Interface swaps in a nanobody against an S4 domain protein

The target was an RNA-binding S4 domain-containing protein from Bacteroidota.

Target sequence: MLEGDKVRIDKWLWAVRIFKTRSLAAEACNKGHVKIGDIPVKASREVRLGEVIKVRLAPIERQYRVKELTDKRMSAPLAVNFVEDITPQEQFDLLNAARAYGFEYREKGSGRPTKRDRRMIDRMKNYEED

Starting nanobody, numbered sequentially along the chain: QVQLQESGGGLVQAGGSLRLSCAASGNIPSTGVMGWYRQAPGKEREFVASITSSGNTRYADSVKGRFTISRDNAKNTVYLQMNSLKPEDTAVYYCAVIEPSGSSGEDEYRYWGQGTQVTVSS

Backbone model:
């Protein structure tokens, strides 16, 4: 697609493999999980080059920059030409901590989590329930 | 159908420069990513550089800072400026256009040129 072409955000998100299906992308928009400029957008919102899209994908919020417009779904190696993942490292740190804590907590039958551990779990659960 | 014609290959001394050109005939859709791949003897074809219709570029780590890809959309032509060439850059360089097929969502069409030999002597 060239500059000036139009593509809906639900279709674009599906095309670049952020969602497995267009229906899932549209549902995420309807739930307010997809934002541009911190404003939830409707599934019909047209995507523009250079925009930053925030997507809640439990347990974290991912951020993507639009490098190219497309209405055709593509392979993951090709998609890197169309979308850039600009998710802050803090989000990945939260994910890794949640996995490590959950694995240790579940697998070893560990004692009660500390107050700090509970706050981190609660933050991750807020991302996941969406 | 897209047909690709490379030119500009040749023999060059280490540290030298070459500019490859690839003229495309036929319609390249806006979702087509143009680029360069290379294949050294006994090795698999590897990615070198790509450029989208809006000008977003990508490079393999081994060529970053030395190679520059550019595109003239009016002429349907892509260029690869290769500077500071090393013997390790010796390969057949292939122009490519890769685009999503659109039908099943994961298939893609790949169009390749015939290749042009680049030889870098020490």
């Amino acid at each position: 697609m060239l500059e000036g072409d139009k593509v809906r955000i639900d279709k674009w998100l599906w095309a670049v493999r952020i969602f497995k299906t267009r229906s899932l992308a549209a549902e995420a928009c309807n739930k307010g999980h997809v934002k541009i400029g911190d404003i939830p957008v409707k599934a019909s919102r047209e995507v523009r080059l250079g925009e930053v899209i925030k997507v809640r994908l439990a347990p974290i919020e991912r951020q993507y920059r639009v490098k190219e417009l497309t209405d055709k779904r593509m392979s993951a190696p090709l998609a890197v030409n169309f979308v850039e993942d600009i998710t802050p490292q803090e989000q990945f740190d939260l994910l890794n901590a949640a996995r490590a804590y959950g694995f240790e907590y579940r697998e070893k039958g560990s004692g009660r989590p500390t107050k700090r551990d509970r706050r981190m779990i609660d933050r991750m659960k807020n991302y996941e329930e969406d | 159908q897209v047909q690709l014609q490379e030119s500009g290959g040749g023999l060059v001394q280490a540290g030298g420069s070459l500019r490859l050109s690839c003229a495309a005939s036929g319609n390249i859709p806006s979702t087509g990513v143009m680029g360069w791949y290379r294949q050294a003897p006994g090795k698999e074809r590897e990615f070198v550089a790509s450029i989208t219709s809006s000008g977003n570029t990508r490079y393999a780590d081994s060529v970053k800072g030395r190679f520059t890809i550019s595109r003239d959309n009016a002429k349907n032509t892509v260029y690869l400026q290769m500077n500071s060439l090393k013997p390790e850059d010796t390969a057949v360089y292939y122009c490519a256009v890769i685009e999503p097929s659109g039908s099943s969502g994961e298939d893609e069409y790949r169009y390749w040129g015939q290749g042009t030999q680049v030889t870098v002597s020490s």

All structures and outcomes described here rest on computed predictions, not on measurements.

(1) The first nanobody mutant was V33W/G105D. In CDR1, V33 had rested against target L78, N81 and F82, while G105 in CDR3 had grazed target R17, R73 and M74. With these swaps, interaction was predicted to be strongly disfavoured, and the starting design remained the incumbent. No reliable pose emerged. Tryptophan may have been too large for the valine's site, although the aspartate could also have contributed.

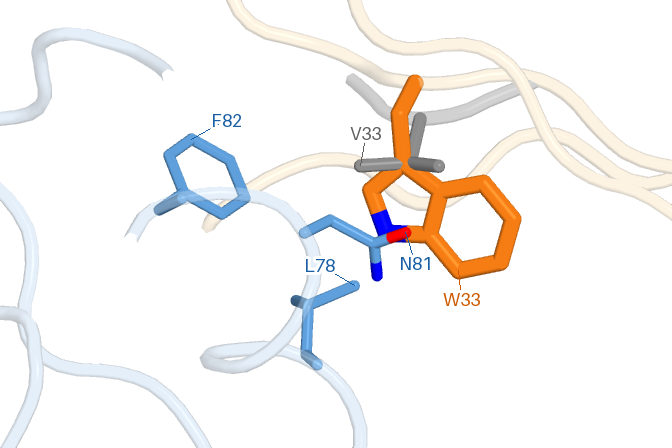
V33W laid onto the starting pose near target L78, N81 and F82, with the old side chain gray, the new one orange and target residues blue. Throughout, dashed lines are the polar contacts of just the one model drawn; a bond that most other predictions lack is treated as absent in the text.

(2) In R58N/E108D, R58 in CDR2 had lain against target V80 and N81, and E108 in CDR3 had hydrogen-bonded to target S75. Modelled in complex, the mutant seemed a stronger binder and became the incumbent. N58 hydrogen-bonded to target N81, while D108 bonded to both the side chain and backbone of target S75 and touched target L78. Binder N56 also gained a hydrogen bond to target E68. The shorter acid plausibly fitted the serine better, but neither swap was tested alone.

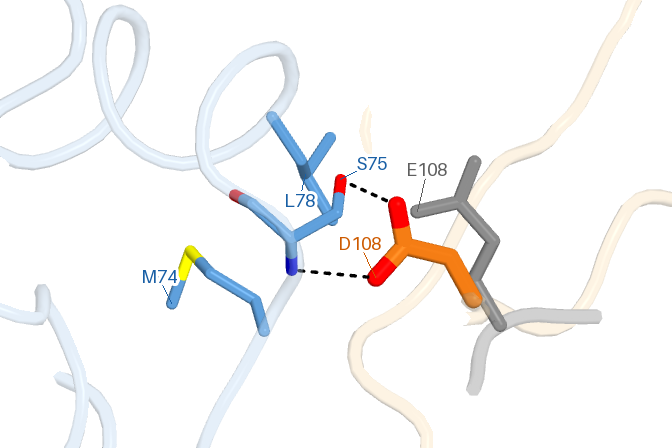
E108D beside target M74, S75 and L78.

(3) T31N/D108E altered T31, which had contacted target M1, and D108, which had engaged target S75 and L78. Binding was expected to be weaker than the incumbent's. N31 only brushed target T70 and F82. E108 still bonded to target S75, but lost the backbone bond and the contact with target L78. This was consistent with a preference for aspartate, though poorer packing at position 31 may also have mattered.

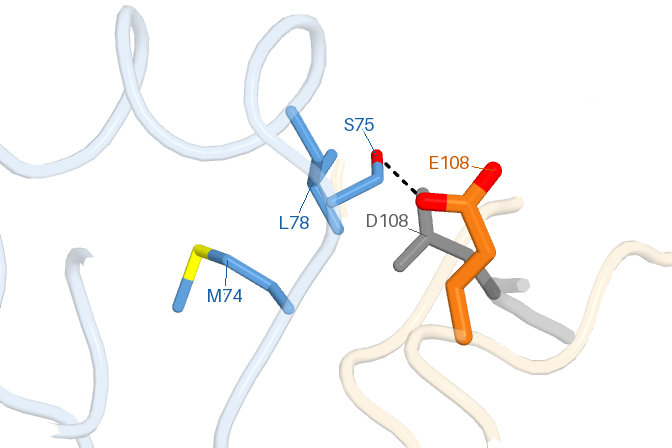
D108E with target M74, S75 and L78.

(4) In S30D/P100E, S30 had bonded to the backbone of target M1 and touched target L2, while P100 had sat against target K72, M74 and L78. Interaction was computed to be heavily disfavoured, and the mutant could not be placed with confidence. A carboxylate probably suited the proline's largely nonpolar site poorly, but the effect of S30D could not be separated.

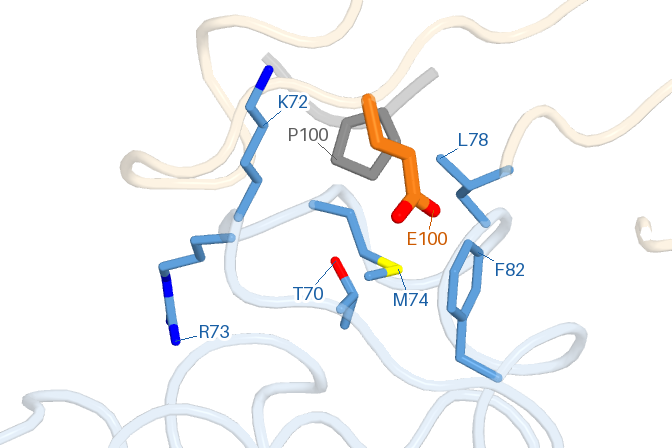
P100E laid onto the earlier pose near target K72, M74 and L78.

(5) N58K/S104N replaced N58, a hydrogen-bond partner of target N81, and S104, which had skimmed target R73. In the model, this mutant appeared to bind more weakly than the incumbent. K58 scarcely reached target N81, and binder S50 also lost its bond to that residue, while N104 remained marginal. Disturbed hydrogen bonding around target N81 was a plausible cause.

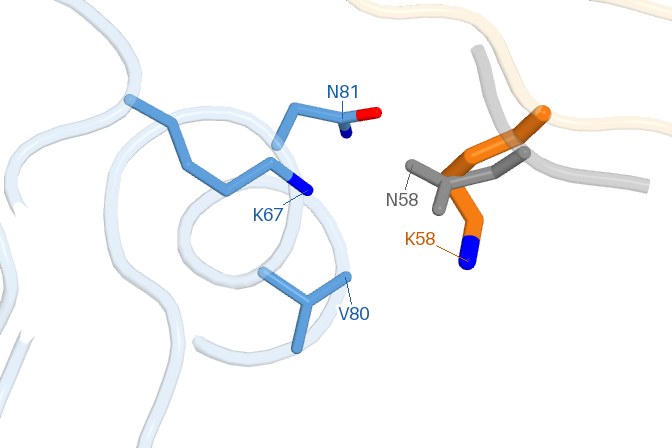
N58K beside target K67, V80 and N81.

(6) In S53K/P100L, S53 had made only glancing contact with target M1 and E68, whereas P100 had nestled against target K72, M74 and L78. Expected binding fell far below the incumbent's, with no dependable pose. Because leucine is also nonpolar, the proline's compact ring or backbone constraint may have mattered, unless the added lysine was responsible.

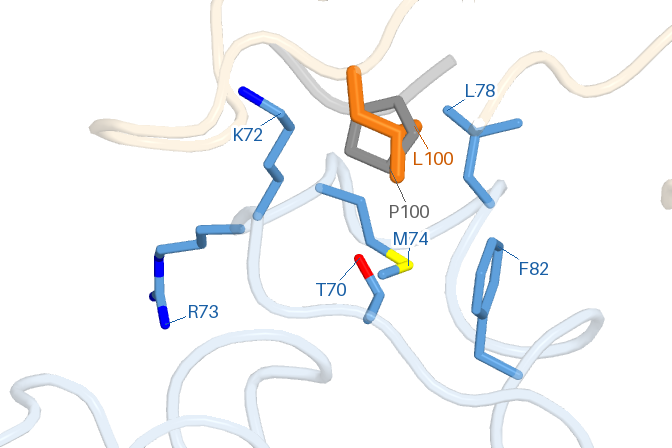
P100L among target K72, M74, L78 and F82.

(7) N58Y/E99I changed N58, bonded to target N81, and E99, which had lightly touched target L78. Predicted interaction was essentially unaffected, and the incumbent was retained. Y58 leaned on target V80, and I99 stayed peripheral. Aromatic packing may have offset the lost hydrogen bond, suggesting that asparagine was not essential here.

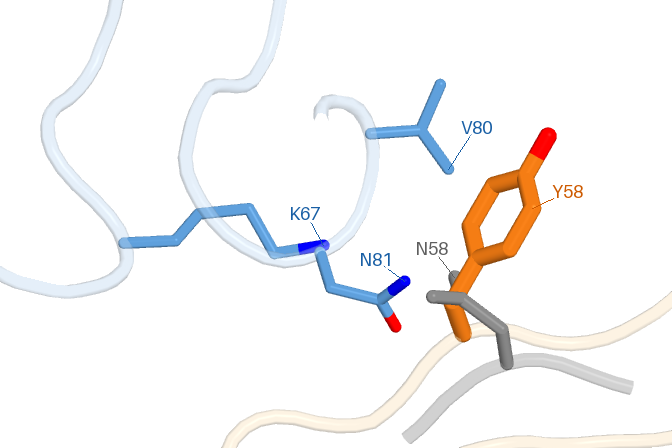
N58Y with target K67, V80 and N81.

(8) In I98R/S104T, I98 had pressed against target L78, and S104 had grazed target R73. When modelled with the target, the mutant seemed a much weaker binder and found no convincing pose. A long, charged side chain against the target leucine was a likelier cause than the conservative swap at position 104.

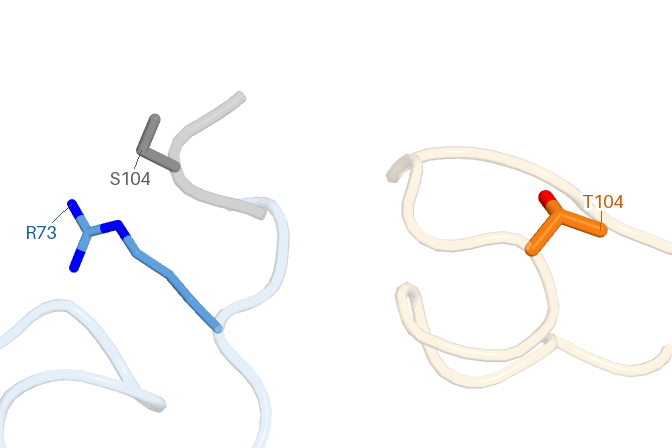
S104T laid onto the earlier pose near target R73.

(9) S54T/G102Q replaced S54, whose backbone and side chain had both bonded to target E68, and G102, which had shared a backbone-to-backbone hydrogen bond with target R73. Binding was expected to fall short of the incumbent's. T54 touched target E68 and kept the side-chain bond, while Q102 lay against target K72. Both backbone bonds were gone, and the new packing apparently did not compensate.

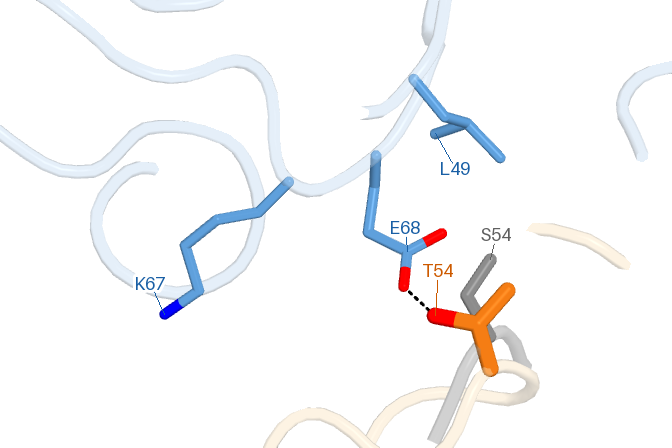
S54T beside target L49, K67 and E68.

(10) In T31L/S54R, T31 had touched target M1, and S54 had bonded to target E68. Interaction was predicted to be favoured, making this mutant the incumbent. L31 spanned target M1, T70 and K72, while R54 formed a salt bridge with target E3 and lay along target L49 and E68. Broader packing and the charge pair probably outweighed the serine's lost bonds, although each swap's share was unresolved.

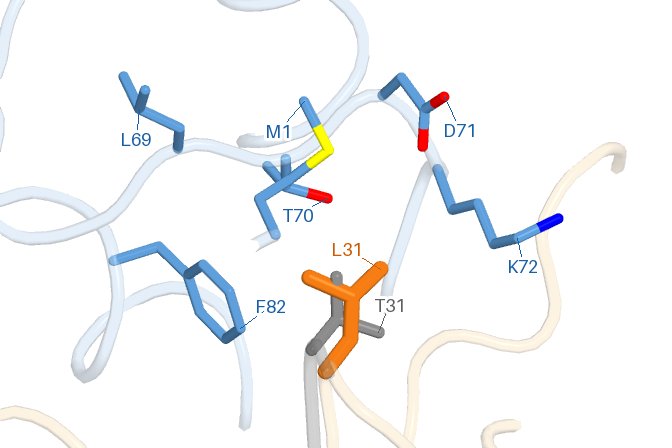
T31L among target M1, T70, K72 and F82.

(11) I98V/G105V altered I98, which had rested on target L78, and G105, whose backbone had bonded to that of target S75. The modelled mutant appeared to bind more strongly and replaced the incumbent. V98 still met target L78, but V105 made no persistent contact, and binder E106 lost its salt bridge to target R17. These contacts did not explain the gain.

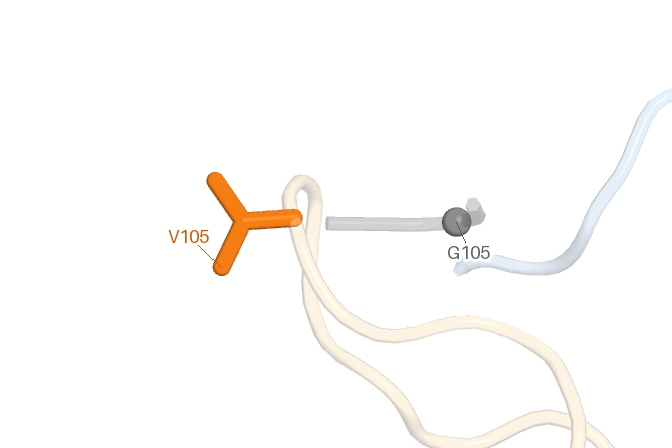
G105V, with the earlier binder laid onto the mutant's pose and no target residue near enough to draw.

(12) In V33Y/P100V, V33 had contacted target L78, N81 and F82, and P100 had contacted target K72, M74 and L78. Binding was expected to be far weaker than the incumbent's, and no trustworthy pose was obtained. Aromatic bulk at position 33 and loss of the proline had each accompanied earlier setbacks, so either could have disrupted the fit around target L78.

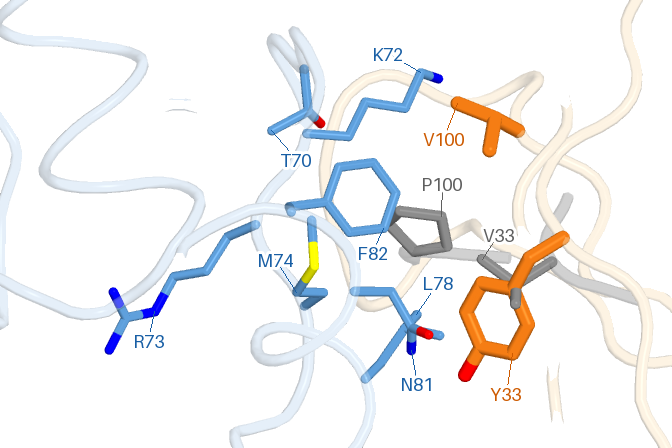
V33Y/P100V laid onto the earlier pose near target K72, M74, L78, N81 and F82.

(13) R54W/S103W replaced R54, which in the incumbent had lain along target L49 and E68, and S103, which had brushed target R73. With both tryptophans present, computed interaction was sharply disfavoured. The binder's placement was uncertain, so contacts offered no explanation, though either rigid ring might have been hard to accommodate.

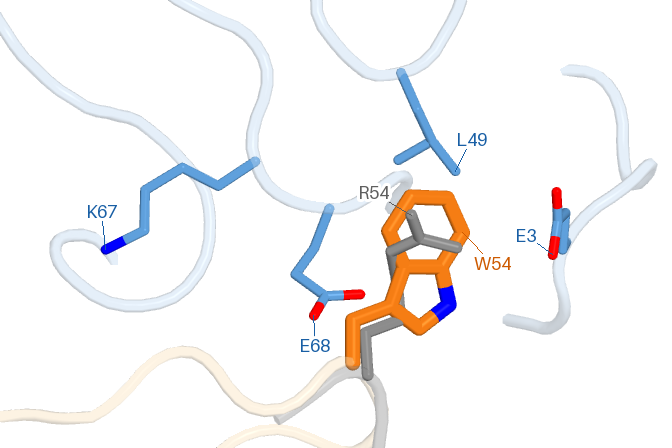
R54W laid onto the earlier pose near target E3, L49, K67 and E68.

(14) In N56D/P100Q, N56 had hydrogen-bonded to target E68 and the backbone of target K67, and P100 had covered target K72, M74 and L78. Modelling suggested a far weaker binder, without a reliable pose. Aspartate lacks asparagine's side-chain hydrogen-bond donor and may have repelled target E68, while glutamine probably mimicked the proline ring poorly.

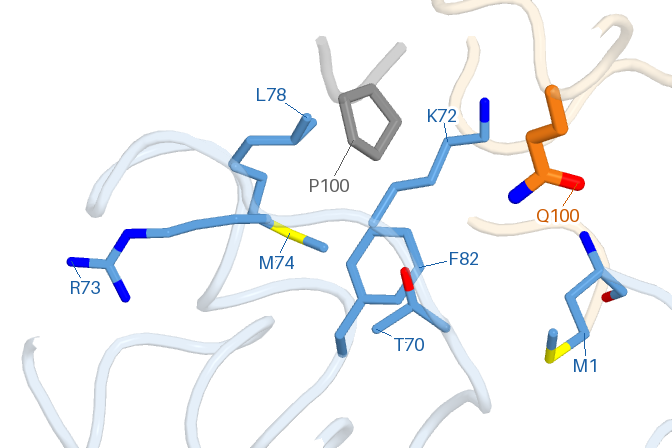
P100Q laid onto the earlier pose near target K72, M74 and L78.

(15) N56G/S104R changed N56, the partner of target K67 and E68, and S104, which by then had a hydrogen bond to target R73. Expected binding was much weaker than the incumbent's. Neither new residue kept a lasting contact, and binder S30 lost its backbone bond to target M1. Removing the amide likely loosened CDR2, and the new arginine may have been repelled by target R73.

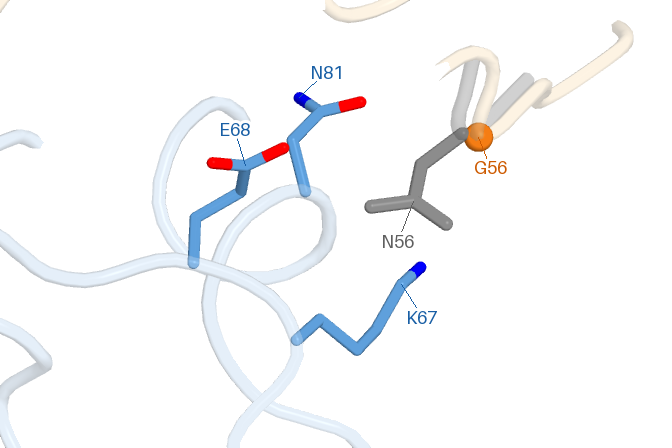
N56G beside target K67, E68 and N81.

(16) In R54S/G102F, R54 had touched target L49 and E68, and G102 had paired with the backbone of target R73. Interaction was predicted to be greatly disfavoured, and the pose was unresolved. Since earlier incumbents had carried S54, suspicion fell mainly on G102F, which may have crowded the loop or blocked a conformation open to glycine.

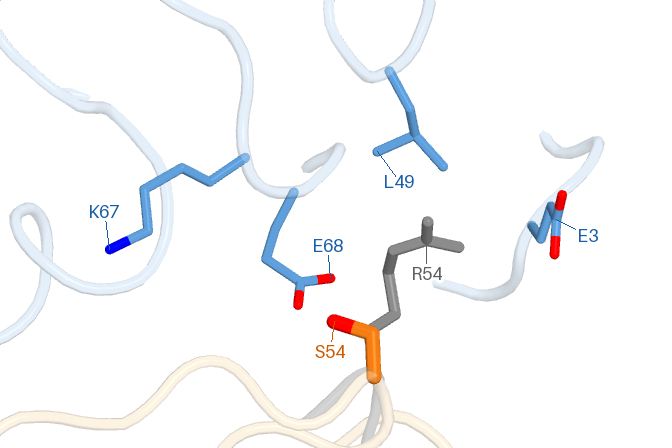
R54S laid onto the earlier pose near target E3, L49, K67 and E68.

(17) R54K/N56Q replaced R54, which had lain against target L49 and E68, and N56, which had bonded to target K67 and E68. In complex modelling, the mutant seemed a far weaker binder and could not be positioned reliably. Both the positive charge and the amide were preserved, so side-chain length or shape presumably mattered at one or both positions.

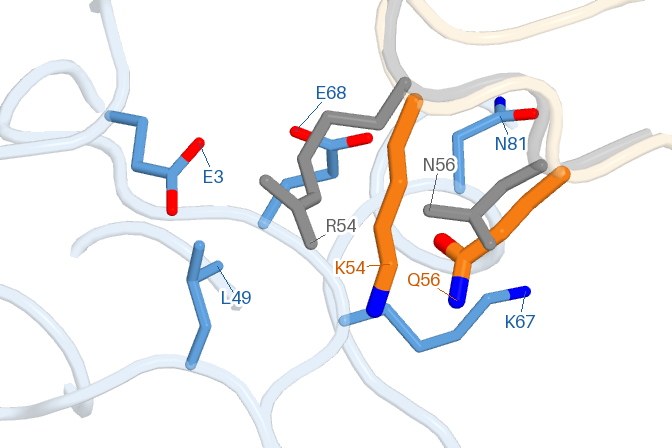
R54K/N56Q laid onto the earlier pose near target E3, L49, K67, E68 and N81.

The best design was mutant 11, which carried T31L/S54R/R58N/I98V/G105V/E108D relative to the start. Its interface was modelled with confidence, and its predicted binding was far better than the starting nanobody's.

Final sequence: QVQLQESGGGLVQAGGSLRLSCAASGNIPSLGVMGWYRQAPGKEREFVASITSRGNTNYADSVKGRFTISRDNAKNTVYLQMNSLKPEDTAVYYCAVVEPSGSSVEDDYRYWGQGTQVTVSS

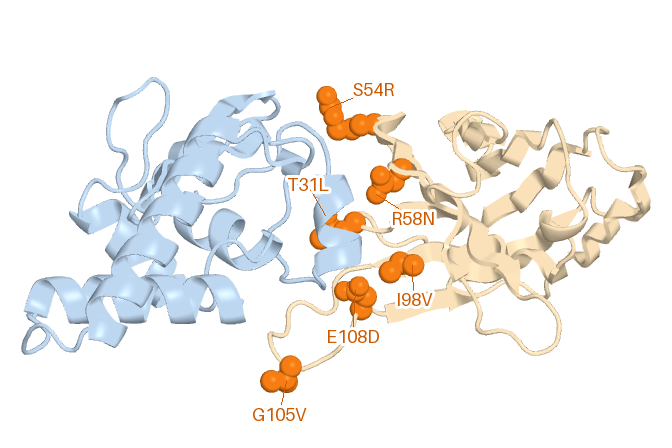
The whole final complex, with the target pale blue, the binder pale orange and side chains differing from the start as orange spheres.

Overall, the predictions favoured compact nonpolar side chains around target M74, L78 and F82, supplied by binder V33, P100 and valine or isoleucine at 98, with L31 extending the packing to target M1, T70 and K72. Around these, they favoured short polar groups: binder T52 and N56 for target E68, S50 for target N81, S104 for target R73 and D108 for target S75. Binder S30 and G102 paired with the target backbone, and R54 lay along target L49 and E68. Binder position 58 accepted asparagine or tyrosine.

Because swaps came in pairs, these individual preferences remained inferences. On that basis, the predictions argued against aromatic bulk at binder position 33, a positive charge at 98, lysine at 58, any side chain at 102, and replacement of either N56 or P100.